The target is a MarR-type helix-turn-helix protein from Chloroflexota, part of a family best known for regulating bacterial genes. The site is a helical surface that mixes hydrophobic side chains with polar and charged ones, and the binder is a 113-residue nanobody.

Target sequence: MVAACVCLNLRKMSRTITQMYDDALKPSGLRSTQLPVLVTLVSNGPMTVSRMADDLVMDRTSLSRLLRPLVTRGLIRMTPGADRRTRELSITPRGRESVVAAIPMWDTIQNEVLARLGQRRWRDLSDSLSVAAAFGR

Starting nanobody: EVQLVESGGGVVQPGGSLRLSCVASRITHSGLFMAWYRQTPGNQRDWLATILDDGTTKYADSVKGRFTVSRDNAKNTVYLQMNSLRPEDTALYYCRDLITNYWGQGTLVTVSS

Predicted complex (target, then binder):
Amino acid sequence: MVAACVCLNLRKMSRTITQMYDDALKPSGLRSTQLPVLVTLVSNGPMTVSRMADDLVMDRTSLSRLLRPLVTRGLIRMTPGADRRTRELSITPRGRESVVAAIPMWDTIQNEVLARLGQRRWRDLSDSLSVAAAFGR
Amino acid sequence: EVQLVESGGGVVQPGGSLRLSCVASRITHSGLFMAWYRQTPGNQRDWLATILDDGTTKYADSVKGRFTVSRDNAKNTVYLQMNSLRPEDTALYYCRDLITNYWGQGTLVTVSS
Repeated sequence: MVAACVCLNLRKMSRTITQMYDDALKPSGLRSTQLPVLVTLVSNGPMTVSRMADDLVMDRTSLSRLLRPLVTRGLIRMTPGADRRTRELSITPRGRESVVAAIPMWDTIQNEVLARLGQRRWRDLSDSLSVAAAFGR
Repeated sequence: EVQLVESGGGVVQPGGSLRLSCVASRITHSGLFMAWYRQTPGNQRDWLATILDDGTTKYADSVKGRFTVSRDNAKNTVYLQMNSLRPEDTALYYCRDLITNYWGQGTLVTVSS
């Protein structure tokens, strides 16, 4: 039962990979969960917390907790939106500096993980993840 | 999908200079978010420099002071100015779109007497 549980196995994999990326990114001052937030803001520009939550498949409360250290450290700015339930996120110059610092560290761990999995296994896993991500639709 | 074409590689003597270009087309995201890498046979690609759309840059210690990355947004082009070239700079040089993770095919730089 436990060995066949899809949910538990995905959580185990996520925890293991997250720890590897957190360790690799440590010199940048970023955690693996924070880097996607910053990269999203770099690529898309300012956006609402609701849009970010949808993009990351997170509930708003969990995203707010993730965002708090980034705001406190001055890597992002959170301002009121046009609606009292909306908040707007933007990346700061300090946040951009953190992203560029993280790139070579991310490359190092990305290359290690892909080398250990192999290109074929990663391709198959990536395809399966894309299929499963669509289940919530 | 993004397409990246590197150019400007060639043969140069030690101490010489080259300017590489990376022309991007079919960009679906705003701005240029690019990095330069190089690769020697049998090795992984080494990160050299990054440039973001607002001019934010960072360089690897091995090239800092010798290489300069710049951009021309009107031409969708990123440049790598390489000065004081050494034989160990001989490599295939790639640009990479950081948003899509697409790579160009590379341009060869050879530094030899």

Every structure and binding outcome here came from computation, not experiment. Residues are numbered sequentially along each chain, not by an antibody scheme. Each design made one or more swaps in the current lead, the best binder up to that point.

## Design 1: R96F

The predicted consequence of R96F was much weaker binding. The binder's R96, in the CDR3 loop, had formed a salt bridge with target D107. With phenylalanine there, the nanobody could not be placed reliably on the target. Losing the positive partner for that aspartate was a likely cause, and the starting nanobody remained the lead.

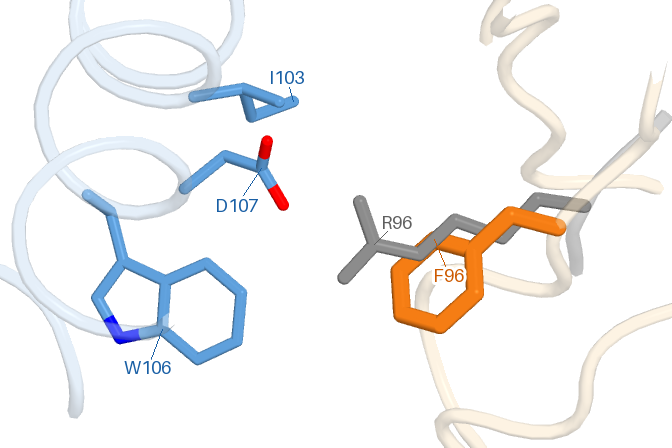
R96F beside target I103, W106 and D107, with the old side chain in gray, the new one in orange and target residues in blue. Dashes in these pictures mark polar contacts in a single prediction; the text counts only contacts that most of the models share.

## Design 2: F33L

Under F33L, predicted affinity rose. In CDR1, F33 had rested against target V42, whereas leucine met V39 and V99. Nearby, binder G31 gained a backbone hydrogen bond with target S43. The smaller, more flexible side chain may have fitted these valines better than a flat ring, letting the loop settle. This became the current lead.

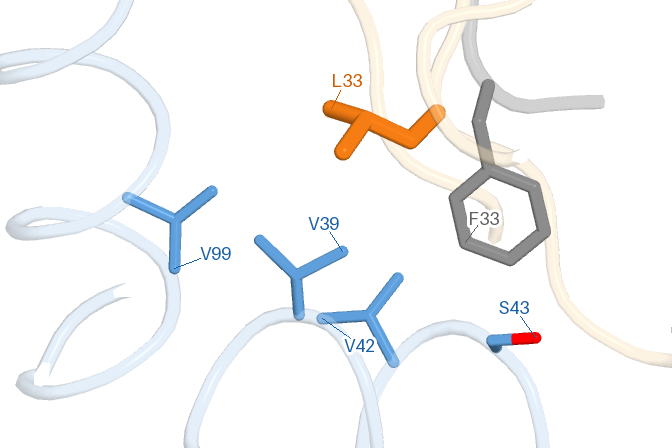
F33L with target V39, V42, S43 and V99.

## Design 3: L32S + L33M + I99L

The L32S + L33M + I99L variant was predicted to engage the target about as strongly as the current lead. Methionine kept the contacts with target V39 and V99 and also reached V42 and I103. Binder S32 only grazed the surface, and L99 in CDR3 met target S43 as isoleucine had. Binder S30 and G31 lost their hydrogen bonds to S43, perhaps offsetting the extra packing. The swaps were not kept.

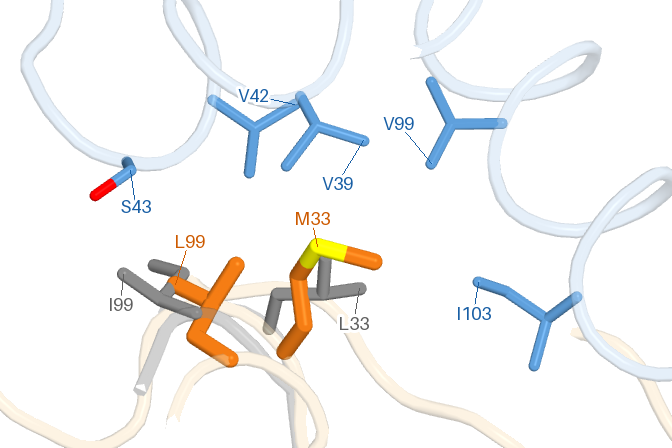
L33M and I99L with target V39, V42, S43, V99 and I103.

## Design 4: S30Y + D54G + T57S

With S30Y + D54G + T57S in the binder, affinity was expected to fall sharply. None of the new residues held a steady contact. Tyrosine gave up the hydrogen bonds to target S43, and glycine in CDR2 removed packing and a salt bridge with target R96. Binder T57 had only brushed V100. Binder G31 and L33 lost their contacts too, so the damage could not be traced to one swap. The lead stood.

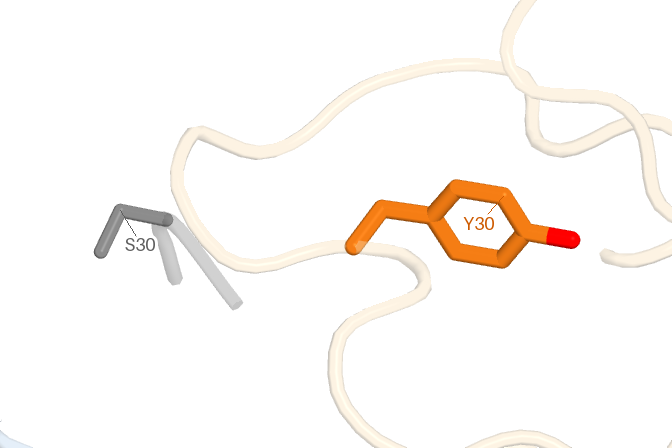
S30Y, with the old binder laid onto the new pose and no target residue near enough to draw.

## Design 5: D53S

In silico, D53S left affinity about where it was. This CDR2 aspartate had made a salt bridge with target R96, which serine hardly reached. Neighboring binder D54 paired with the same arginine and may have supplied enough negative charge alone. The lead kept D53.

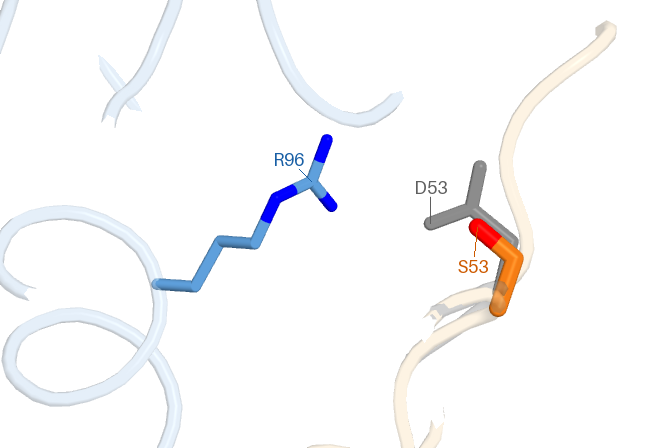
D53S beside target R96.

## Design 6: G31M + L52Q + D54W

The computed result of G31M + L52Q + D54W was greatly weakened binding. In the lead, G31 had bonded to the backbone of target S43, L52 had lain against target R96 and V100, and D54 had paired with that arginine. The variant gave no trustworthy pose to inspect. Added bulk, lost charge and a polar group on a hydrophobic surface were all plausible causes, and the swaps were dropped.

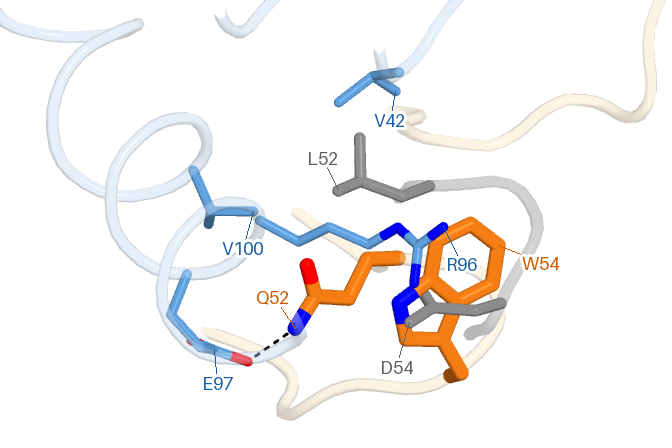
L52Q and D54W with target V42, R96, E97 and V100.

## Design 7: L52Y

Under L52Y, modelled affinity dropped steeply. Leucine had fitted against target R96 and V100, but with tyrosine no dependable binding arrangement emerged. This single swap suggested that the spot had little room for a large ring with a polar tip. Leucine stayed.

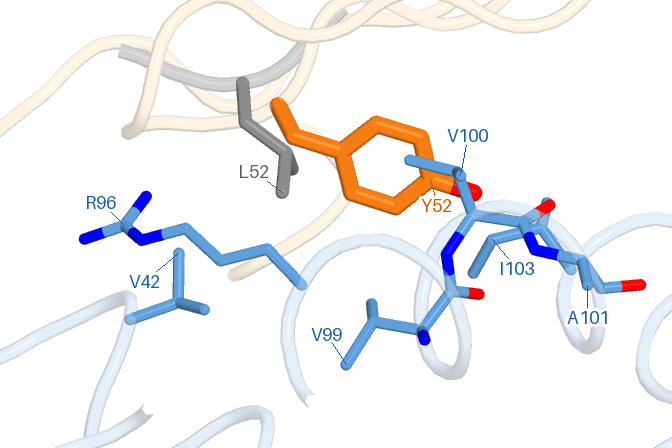
L52Y laid onto the earlier design's pose, with target V42, R96, V99, V100, A101 and I103.

## Design 8: K58N

The K58N variant was predicted to bind more strongly than the current lead. In CDR2, lysine had lain along target V100 and A101. Asparagine kept the V100 contact and added a hydrogen bond to that residue's backbone. Its short amide apparently suited the distance better than lysine's long, charged chain. K58N joined F33L in the lead.

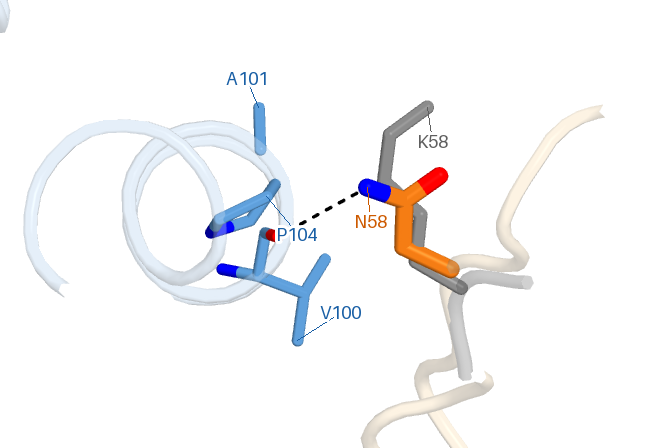
K58N with target V100, A101 and P104.

## Design 9: L52V

With L52V, affinity was expected to hold steady. Valine preserved the contacts with target R96 and V100 and added V42, while binder T56 lost touch with target R96. Given the tyrosine result, position 52 seemed to prefer a modest aliphatic side chain without needing leucine specifically. The lead was unchanged.

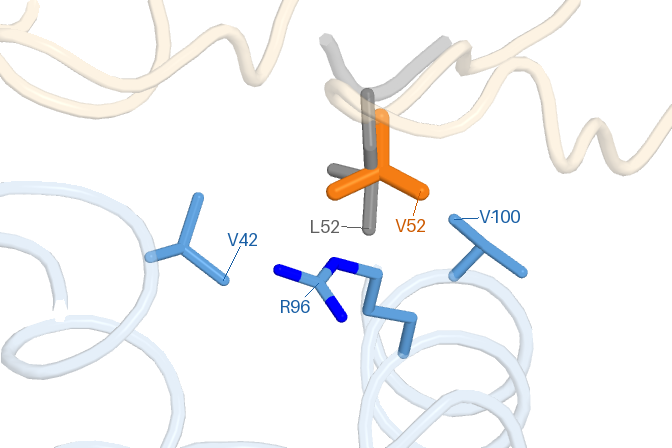
L52V with target V42, R96 and V100.

## Design 10: T28D + S30R + N101D

In silico, T28D + S30R + N101D made little difference to affinity. Binder positions 28 in CDR1 and 101 in CDR3 had no lasting target contact before or after. R30 had none either, and the hydrogen bonds from positions 30 and 31 to target S43 disappeared. Binder L32 now leaned on S43, which may have compensated. Nothing was carried forward.

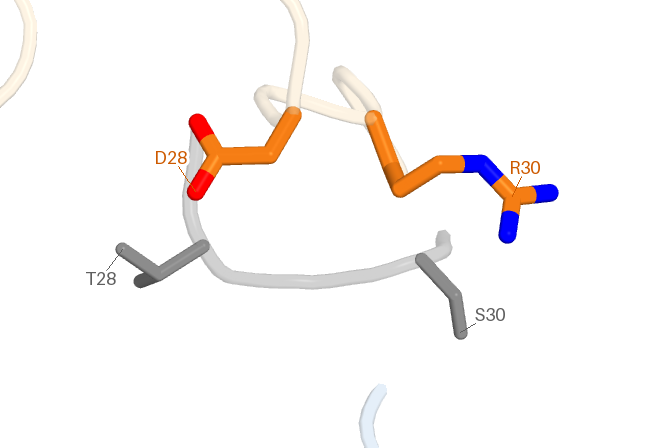
S30R and T28D, with the old binder laid onto the new pose and no target residue in drawing range.

## Design 11: L32I

The predicted consequence of L32I was essentially unchanged binding. Leucine and isoleucine alike only skimmed target V42, so moving a branch on this CDR1 side chain probably altered little at the interface. The lead retained L32.

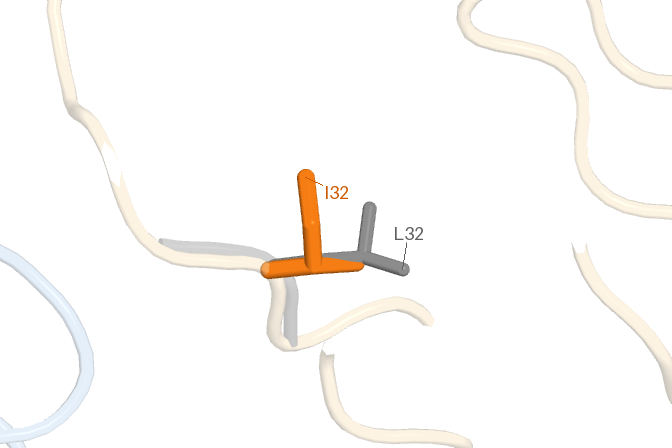
L32I, with no target residue close enough to show.

## Design 12: T28D + H29Y + N101D

Under T28D + H29Y + N101D, computed affinity stayed about level. The aspartates again found no stable partner, and tyrosine lost histidine's faint contact with target S43. As in design 10, binder S30 and G31 let go of S43 while L32 settled against it, suggesting that CDR1 had more than one workable arrangement. The swaps were set aside.

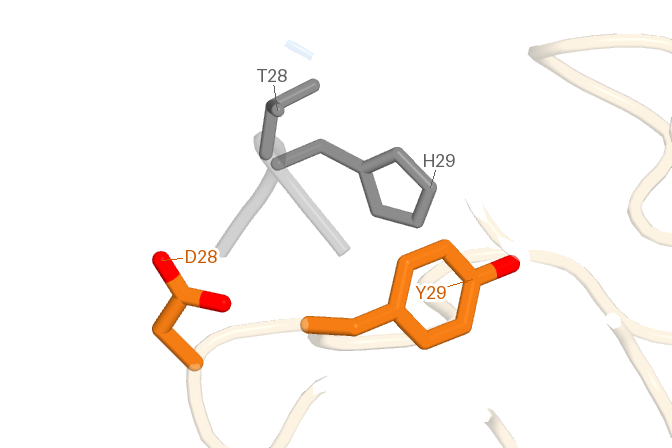
H29Y and T28D, with the old binder laid onto the new pose and no target residue near enough to appear.

## Design 13: S30R + N58R + I99V

The S30R + N58R + I99V variant was predicted to bind far less strongly than the current lead. Binder R30 retained a backbone hydrogen bond with target S43, and binder V99 still touched that serine. R58 lay along target V100 and A101, much as lysine had, without asparagine's hydrogen bond. Binder T56 also lost contact with target R96 and E97. Position 58 was a reasonable suspect, though N58R was not tested alone. The lead stood.

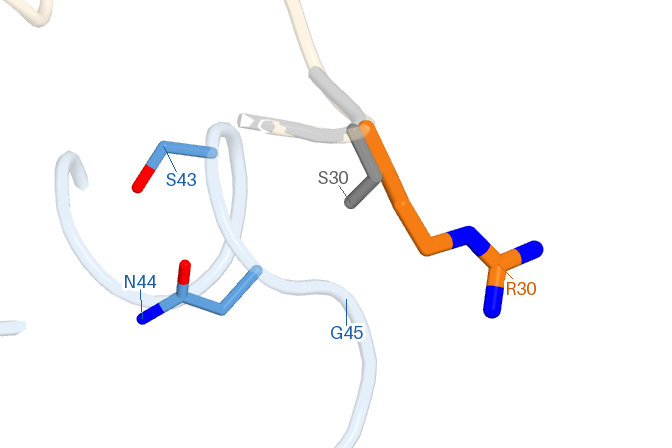
S30R with target S43, N44 and G45.

## Design 14: S30E + D54N + T56E

With S30E + D54N + T56E, affinity was expected to fall. E30 kept a backbone bond to target S43 and touched target N44. In CDR2, N54 still met target R96 but could not form a salt bridge, and E56 brought a negative charge close to target E97. Binder N58 also lost its hydrogen bond. Poorer charge matching offered a plausible explanation, and the swaps were discarded.

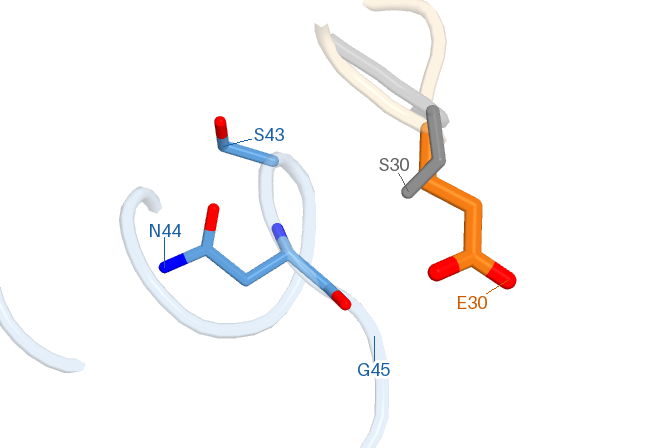
S30E with target S43, N44 and G45.

## Design 15: N58F

In silico, N58F lowered affinity by a wide margin. Phenylalanine touched target E97 and V100, but its ring could not replace the hydrogen bond to the V100 backbone. The pose shifted: binder L52 and D54 lost their packing against target R96, and L33 traded target V39 for V42. Both the missing bond and the added bulk may have mattered. Asparagine stayed.

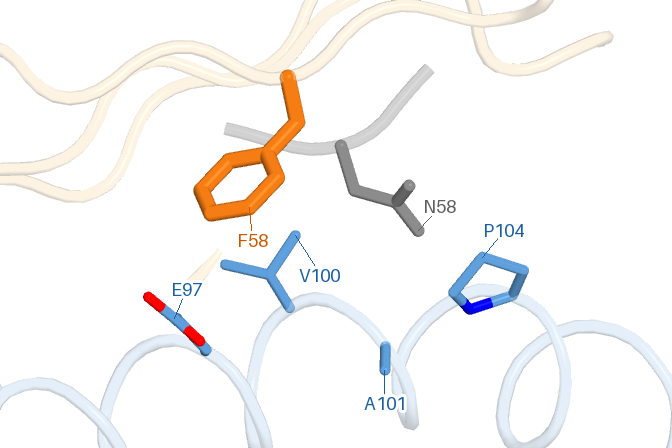
N58F with target E97, V100, A101 and P104.

## Design 16: S30R + L32P + T50V

The modelled result of S30R + L32P + T50V was stronger binding. R30 hydrogen-bonded to the backbone of target V42 and S43, and P32 nestled against both, where leucine had only skimmed V42. In CDR2, V50 turned threonine's glancing contacts with target V100 and I103 into close packing. Binder L33 and W47 also reached I103, although G31 lost its hydrogen bond and T56 its contact with target R96.

Valine replaces threonine's hydroxyl with a methyl, which should suit a hydrophobic patch, and proline may have steadied CDR1. No swap could be credited alone, and all three entered the lead.

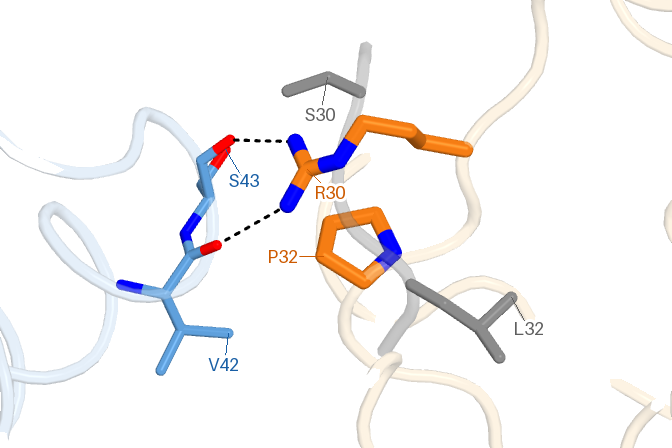
S30R and L32P with target V42 and S43, the old binder laid onto the new pose.

## Design 17: P32Y

Under P32Y, predicted affinity hardly moved. Tyrosine covered target V42 and S43 just as proline had, suggesting that proline's rigidity was not essential there. The lead kept P32.

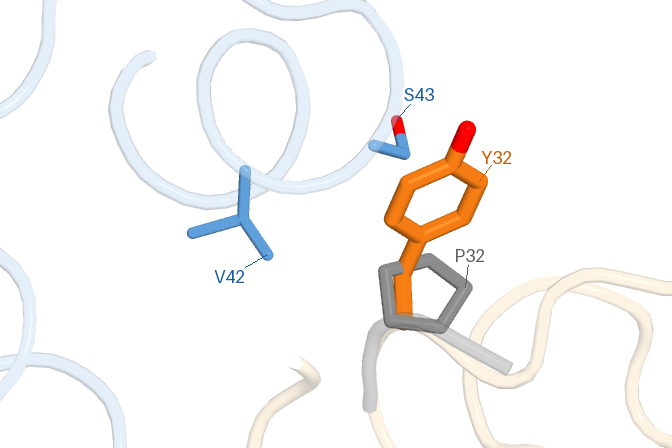
P32Y with target V42 and S43.

## Design 18: I99V

The I99V variant was computed to bind about as well as the current lead. The shorter CDR3 side chain still reached target S43, and binder L33 lost its contact with target I103 at no evident cost. The swap was not adopted.

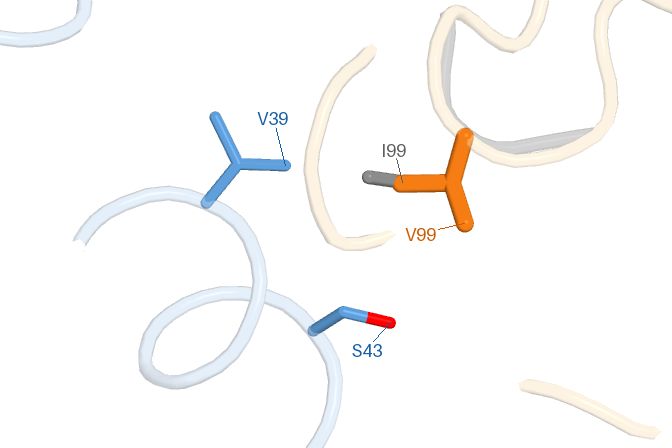
I99V with target V39 and S43.

## What this target wants

The best binder overall was design 16, carrying S30R + L32P + F33L + T50V + K58N. Its predicted binding was far better than the starting nanobody's, and its interface was modelled with confidence.

Final nanobody: EVQLVESGGGVVQPGGSLRLSCVASRITHRGPLMAWYRQTPGNQRDWLAVILDDGTTNYADSVKGRFTVSRDNAKNTVYLQMNSLRPEDTALYYCRDLITNYWGQGTLVTVSS

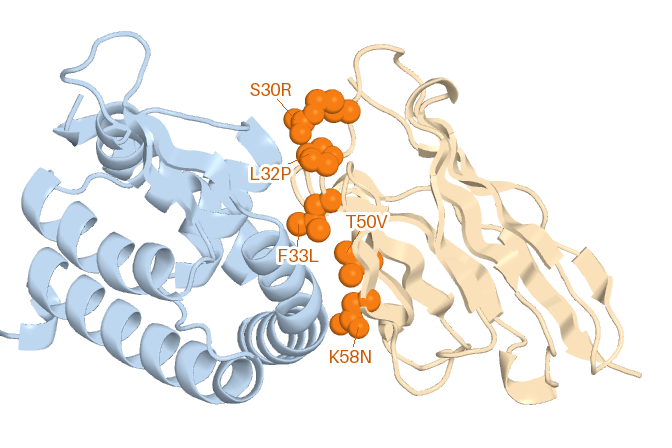
The whole final complex, with the target in pale blue, the binder in pale orange and side chains that differ from the start as orange spheres.

The predictions favor moderately sized aliphatic side chains over the target's hydrophobic patch around V42, V100 and I103. On the binder, that means leucine at 33 and leucine or valine at 52, with valine at 50 supported only as part of a combination. Binder W47 and L98, never varied, extend the packing to target P104 and W106.

Around that patch, they favor matched polar groups: binder R96 opposite target D107, asparagine at 58 bonding to the backbone of target V100, and negative charge facing target R96. Binder D53 was dispensable, while every design lacking D54 fared worse, though always with other swaps present. CDR1 positions 30 and 32 have more freedom in how they meet target V42 and S43.

The predictions argue against aromatic rings at binder positions 33, 52, 58 and 96, and against long, positively charged side chains at 58. More tentatively, they also discourage an acidic residue at 56, next to target E97.